Q: An arginine on a loop of the target, the putative glyoxalase superfamily protein PhnB, meets both side chains and backbone of a 65-residue minibinder. How does the rest of the interface fit around it?

Target: MNLPNGYQQVMPYLIVPRAAAFMAFVQTVFGATERMKVMRDESLIMHAELQIGGSVIMLADATEEYQQQNAGLFICVENCDETYKIAMDNGAECVMEPVNQDYGRSAGIIDPFGNTWWVTSDVK

Starting binder: SLTIEELIQRIYEIFKEKNYAPEALGPSHFRIQQILEDGELDEEEVKKRLRKIIKNAENGKPFEN

This is the structural model for those sequences.
């Protein structure tokens, strides 16, 4: 199979409430950029894709017929503390405050859309 | 007739009109990207494959591309 540029062999597909706001959260907190977006109507997203560094995640709005499907995601960032603070300022809930671990500096958050993110950076 | 971009927009319009599931559009968009990036296809071959996606979407078979 030929893999299109920018895609990986495994790409999460999330179905979330308020998908436009979810996209804004990921863009603000993790520096994602929109690859594409197709609307179902004036407000609901039928399919969209975000680029986070070398990775793509896919998403759509939850509807009565196409119900919510969340994930736990592990993300490596430049500065764990900074990313954690931005997430909290944008409505995330704390699972684990930034702390040094053997593998790096790590935090855990739940975003306002039901996904858990494990955020890790080098110790600094 | 239609340009490559106009054919792609037609696909999205059909998916919207038929209220297809998000899981149907994802694979179709992936297939569109494969077609656009295939260095072996000229413009007419690209359009032919995009028209097949349109026809399948019109016929209620968005997964058969």

A: All structures and binding effects here are computed, not measured. That arginine, Arg40, meets binder Lys16, Asn19 and Tyr20, where helix 1 runs into a loop. Binder helix 2 crosses the target's strands and reaches its N-terminal loop. Each variant is compared with the reference, the best binder so far.

Q: Does the Leu25Phe, Glu64Leu variant lose affinity for the target?

A: No, predicted affinity is roughly preserved, and the reference stays. On helix 2, phenylalanine rests against target Val38, Met46 and His47 as leucine does, suggesting that either hydrophobic side chain suits this patch. Binder position 64 makes no lasting contact either way.

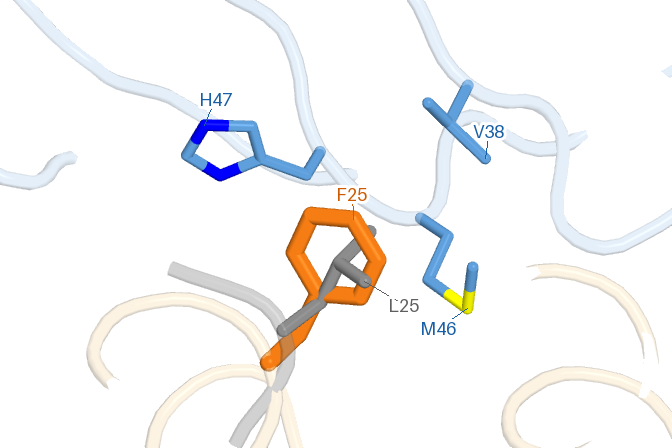
Leu25Phe beside target Val38, Met46 and His47, with the old side chain gray, the new one orange and target residues blue. Here and below, any dashes link polar atoms that lie close in one sampled model; a bond that most other predictions lack is treated as absent in the text.

Q: Does the Phe15Met variant still hold onto the target as well as before?

A: Yes, about as well in the predictions, so it isn't adopted. Phe15 on helix 1 lies against target Met46. Methionine is also hydrophobic, but its placement is uncertain.

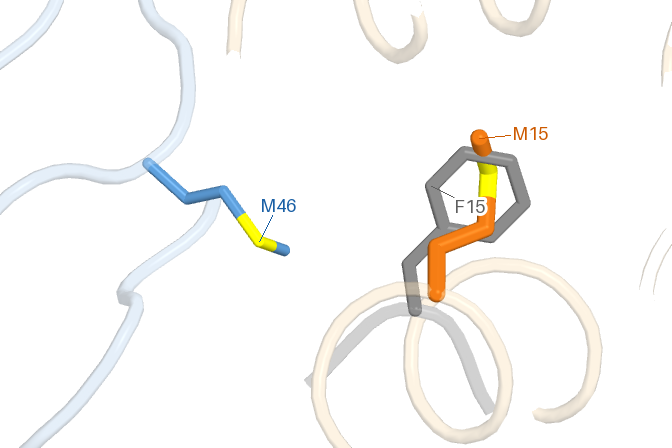
Phe15Met beside target Met46.

Q: Do Tyr20Ile, Gln34Arg and Glu37Arg together sacrifice binding strength?

A: Yes, predicted strength is sacrificed. In the reference, binder Tyr20 hydrogen-bonds through its backbone to target Arg40, while Gln34 and Glu37 bond to the target backbone at Asn2 and Asn5. Long, positive arginines may suit that loop poorly, but the variant can't be placed reliably and no substitution is isolated.

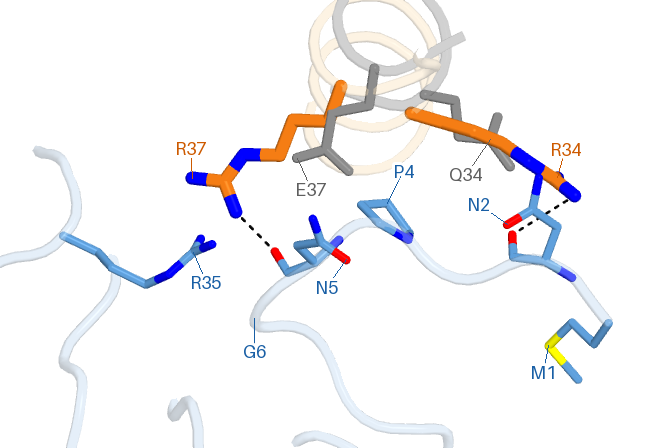
Glu37Arg and Gln34Arg near target Asn2, Pro4, Asn5 and Arg35.

Q: Does the Glu23Tyr, Glu37Val variant lose affinity?

A: No, computed affinity is about level, and the reference stands. Binder Glu23 only grazes target Ile15 and Gln69. Valine cannot make Glu37's side-chain hydrogen bond, so that bond may be dispensable, or the tyrosine may compensate. The new contacts are unresolved.

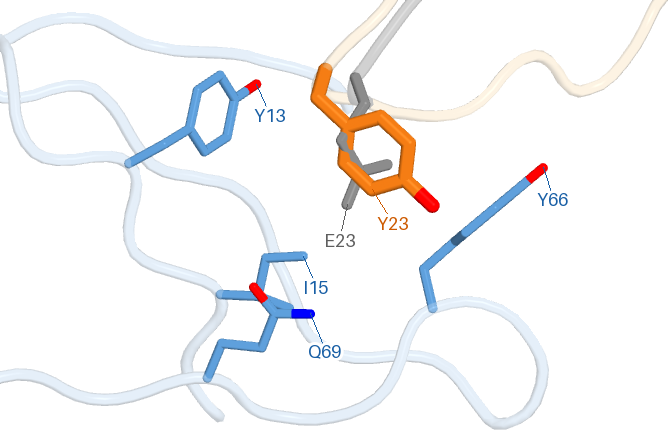
Glu23Tyr near target Tyr13, Ile15, Tyr66 and Gln69.

Q: With Lys16Glu, Asn19Ala and Gly26Asp, does the binder hold on as well as before?

A: No, it is predicted to hold on less well. Binder Lys16 leans on target Arg40, Asn19 hydrogen-bonds to it, and Gly26 sits close to target Tyr13 and His47. Alanine lacks the bonding amide, and aspartate might crowd the strands, but without a dependable structure these remain guesses.

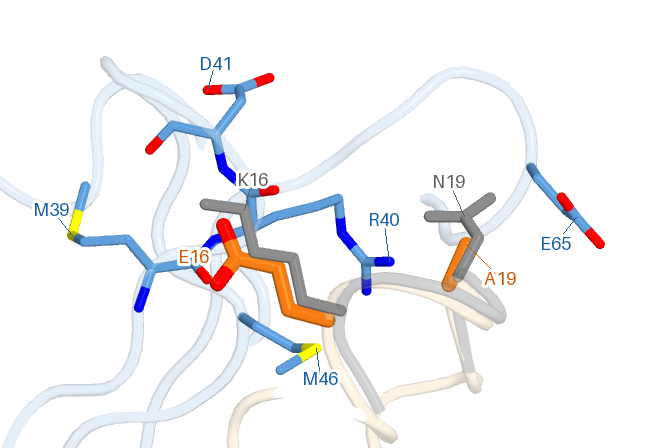
Lys16Glu and Asn19Ala, overlaid on the earlier design's pose, near target Met39, Arg40 and Glu65.

Q: Do Pro22Gly and His29Tyr sacrifice binding strength?

A: No, predicted strength improves, and this becomes the reference. Glycine gives up proline's contacts with target Tyr13, Ala60 and Tyr66 but keeps the backbone hydrogen bond to Tyr13, which binder Glu23 now also touches and bonds to through its backbone. Tyr29 retains histidine's contact with target Met36 and adds Glu49. The start of helix 2 may settle better, or the larger ring may cover more surface; their contributions can't be separated.

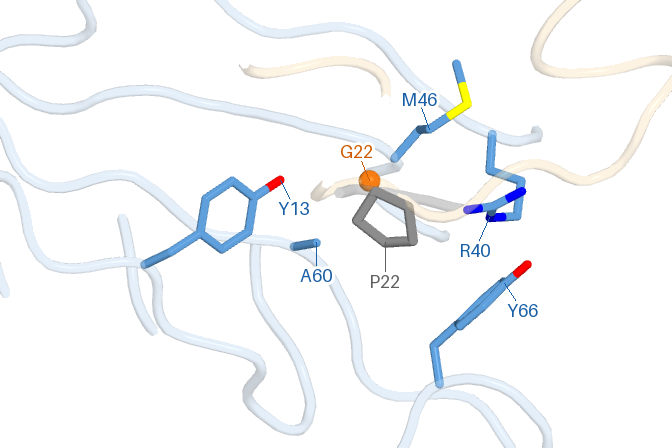
Pro22Gly near target Tyr13, Ala60 and Tyr66.

Q: Does the Glu23Ser, Leu25Lys variant lose affinity?

A: Yes, modelled affinity is lost. The new arrangement is uncertain, but lysine would bring a charge to the largely nonpolar patch around target Val38 and Met46. Serine may also offer target Tyr13 less surface than glutamate does.

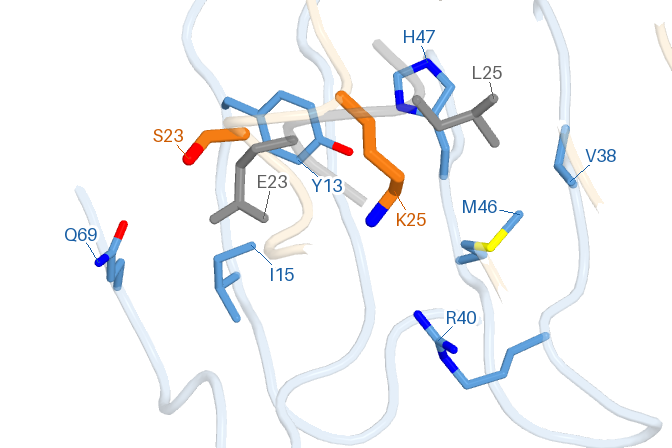
Leu25Lys and Glu23Ser near target Tyr13, Val38, Met46 and His47.

Q: Does the Leu25Gly, Gln34Phe variant still hold on as well?

A: No, it is predicted to hold on far less well, and its placement is unreliable. Glycine removes the side chain covering target Val38, Met46 and His47, and tends to destabilize helices. Phenylalanine cannot reproduce glutamine's hydrogen bond to target Asn2. Either or both could be responsible.

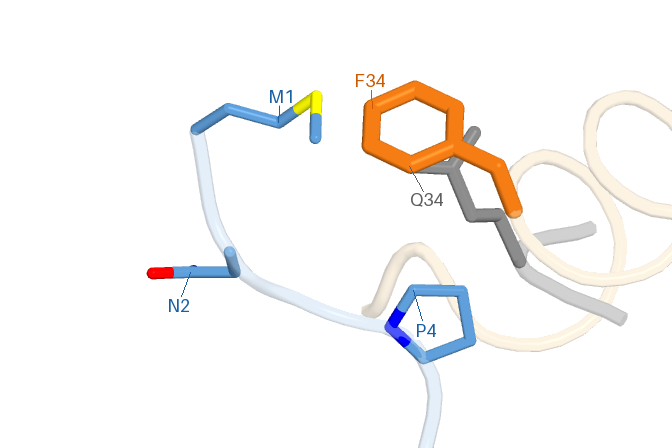
Gln34Phe beside target Met1, Asn2 and Pro4.

Q: Do Glu23Gly and Glu37Lys sacrifice binding strength?

A: Yes, computed strength falls. Gly23 keeps the backbone bond to target Tyr13 but no longer nestles against it. Lys37 hydrogen-bonds to target Asn5, yet loses glutamate's bond to that residue's backbone and its fit against Pro4 and Asn5. Binder Gln34 also lets go of target Asn2 and Pro4, suggesting a looser fit along that loop.

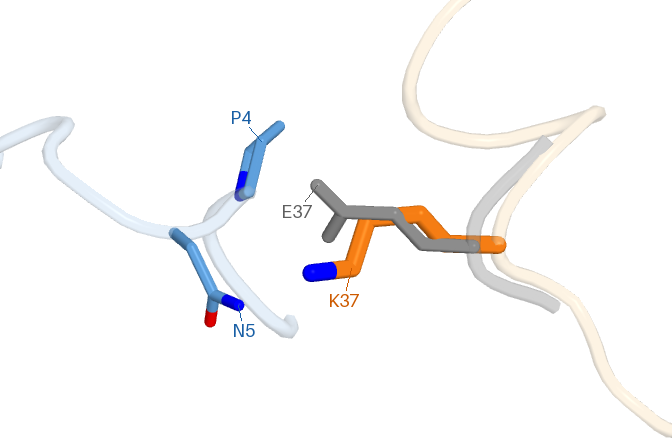
Glu37Lys beside target Pro4 and Asn5.

Q: Does the Lys16Arg, Ala21Pro variant lose affinity?

A: No, it gains predicted affinity, and both substitutions carry forward. Where Lys16 by now only brushes the target, arginine hydrogen-bonds to the backbone of target Met39 and lies along Arg40 and Met46. Pro21 still touches target Tyr66 but loses alanine's backbone bond to it. Arginine's longer reach, a stiffer binder loop, or both may explain the gain.

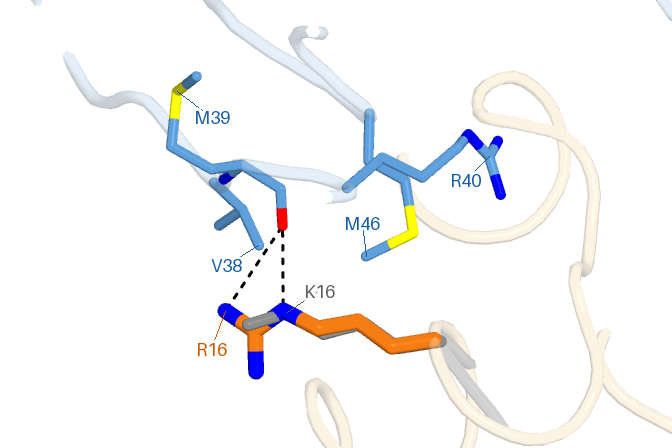
Lys16Arg beside target Val38, Met39, Arg40 and Met46.

Q: Does the Ser28Ala variant still hold on as well?

A: Yes, and even better by prediction, making it the reference. Neither side chain steadily touches the target, so contacts don't explain this. Alanine favors helices and may stabilize helix 2.

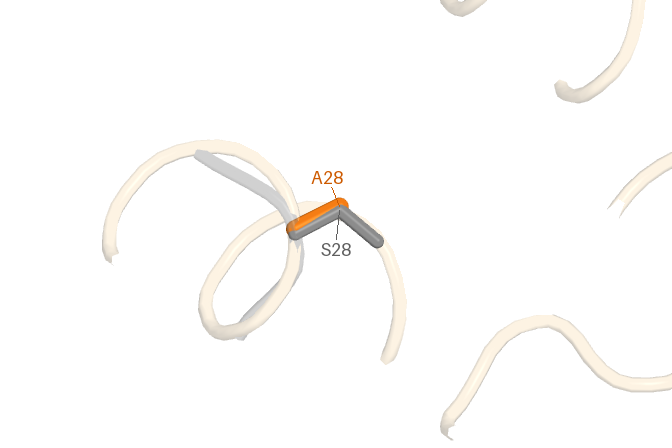
Ser28Ala, with no target residue close enough to draw.

Q: Does Leu2Met sacrifice binding strength?

A: No, expected strength is essentially preserved, and leucine stays. Neither residue engages the target from this spot near the binder's N-terminus.

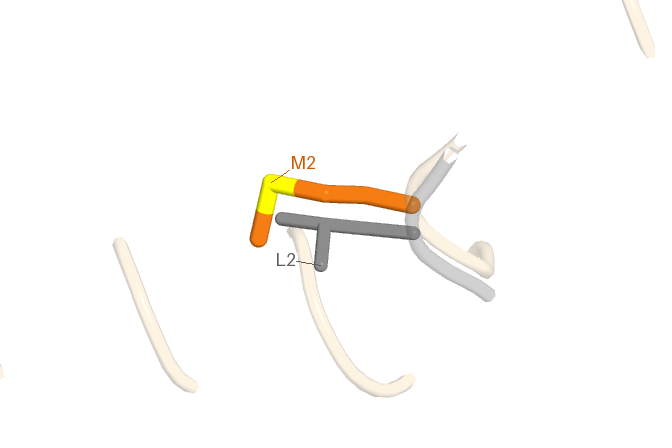
Leu2Met, with no target residue within drawing range.

Q: Does the Thr3Ser, Pro27Val, Lys48Glu variant lose affinity?

A: No, it gains modelled affinity and becomes the reference. None of these positions has a lasting target contact before or after, but binder Gln33 now touches target Tyr7 and hydrogen-bonds to it and to Arg35. Removing a proline from helix 2 may improve its geometry, though the three substitutions aren't separated.

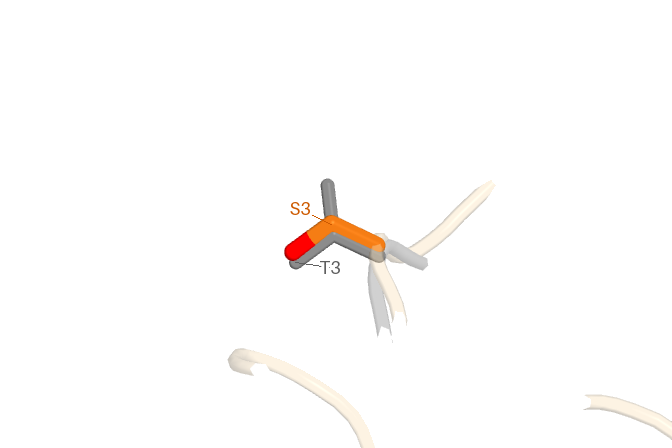
Thr3Ser, with no target residue near enough to show.

Q: Does the Gln33Tyr, Glu37Asp variant still hold on as well?

A: No, its predicted hold is far weaker. Tyr33 stays against target Pro4 and Tyr7 and adds Met36, but loses the hydrogen bonds to Tyr7 and Arg35. The shorter Asp37 keeps the bond to target Asn5's backbone without the snug fit against Pro4 and Asn5. Contacts shift elsewhere too: binder Tyr29 leaves target Glu49, and binder Arg16 switches its bond from target Met39 to Arg40. The pair may push the binder into a poorer position.

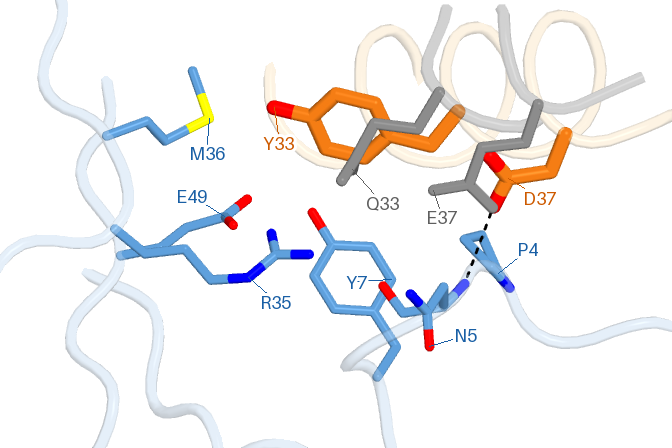
Gln33Tyr and Glu37Asp near target Pro4, Asn5, Tyr7, Arg35 and Met36.

Q: Does Phe30Leu sacrifice binding strength?

A: No, predicted strength is about the same, and phenylalanine stays. Leucine still covers target Pro4 and Tyr7, exchanging Leu3 for Met1, so a ring seems unnecessary. Binder Gln33 loses its bonds to target Tyr7 and Arg35, which suggests they aren't essential.

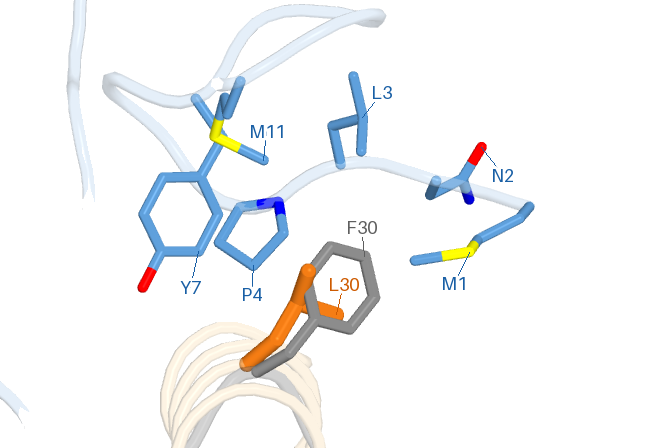
Phe30Leu near target Met1, Leu3, Pro4 and Tyr7.

Q: Does the Phe15Tyr, Glu23Thr variant lose affinity?

A: No, computed affinity is roughly preserved, leaving the reference unchanged. Tyr15 still meets target Met46, and Thr23 keeps both the contact and the backbone bond with target Tyr13. Binder Arg16 parts from target Met46, and binder Gln33 from target Tyr7, without evident net cost.

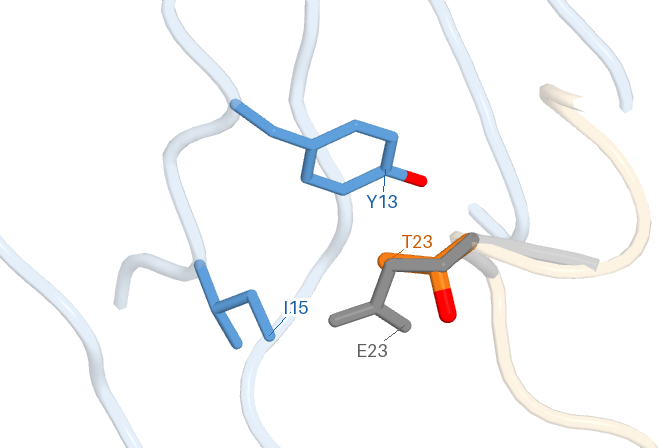
Glu23Thr beside target Tyr13 and Ile15.

Q: Does the Glu23Gln variant still hold on as well?

A: Yes, about as well by prediction, so glutamate stays. Glutamine makes the same contact and backbone bond with target Tyr13, implying that the charge matters little here.

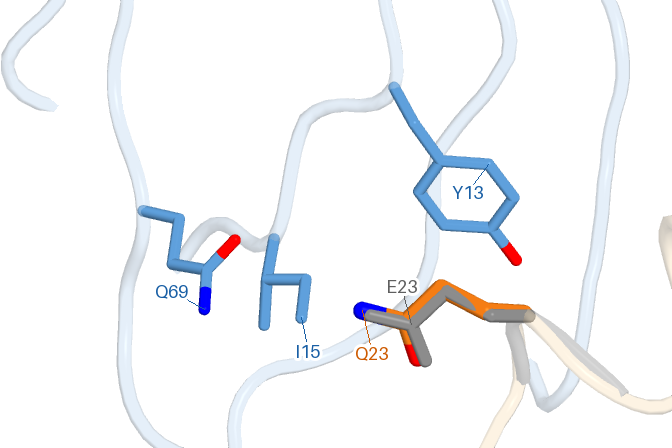
Glu23Gln beside target Tyr13, Ile15 and Gln69.

Q: Which design comes out best overall?

A: The one carrying Thr3Ser, Lys16Arg, Ala21Pro, Pro22Gly, Pro27Val, Ser28Ala, His29Tyr and Lys48Glu. It is predicted to bind far better than the start, with a confidently modelled interface.

Final binder: SLSIEELIQRIYEIFREKNYPGEALGVAYFRIQQILEDGELDEEEVKERLRKIIKNAENGKPFEN

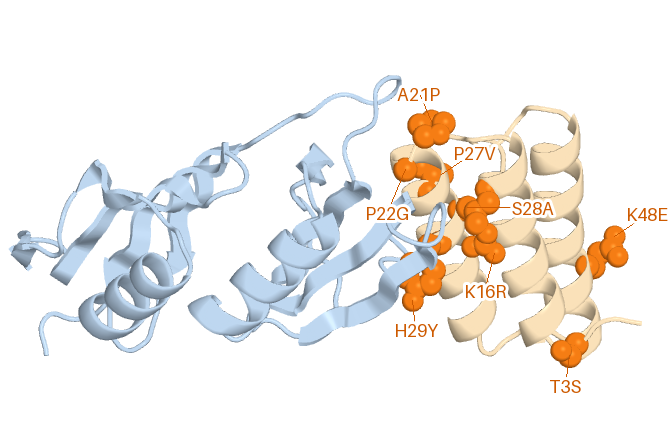
The final complex, with the target pale blue, the binder pale orange and side chains that differ from the start as orange spheres.

Q: What does this target want from a binder?

A: The predictions favor nonpolar cover for target Val38 and Met46, supplied by binder Tyr12, phenylalanine or tyrosine at 15, and leucine or phenylalanine at 25. Around target Arg40 and Tyr66, they favor binder Arg16 paired with Pro21, alongside hydrogen bonds from Asn19 and the Tyr20 backbone. Binder Gly22 and Tyr29 are likewise favored as a pair. Target Tyr13 takes backbone bonds from binder positions 22 and 23, the latter accepting glutamate, glutamine or threonine.

Against the target's N-terminal loop, the favored binder has a hydrophobic residue at 30, with Gln33, Gln34 and Glu37. Away from the contacts, a helix-friendly Ala28 is favored, and possibly the loss of Pro27.

The predictions disfavor variants with lysine or glycine at 25, serine or glycine at 23, a bulky replacement for Gln34, a positive charge at 37, Tyr33 with Asp37, or Glu16 with Ala19 and Asp26. All of these occur in combined substitutions, so the blame on any single one remains an inference.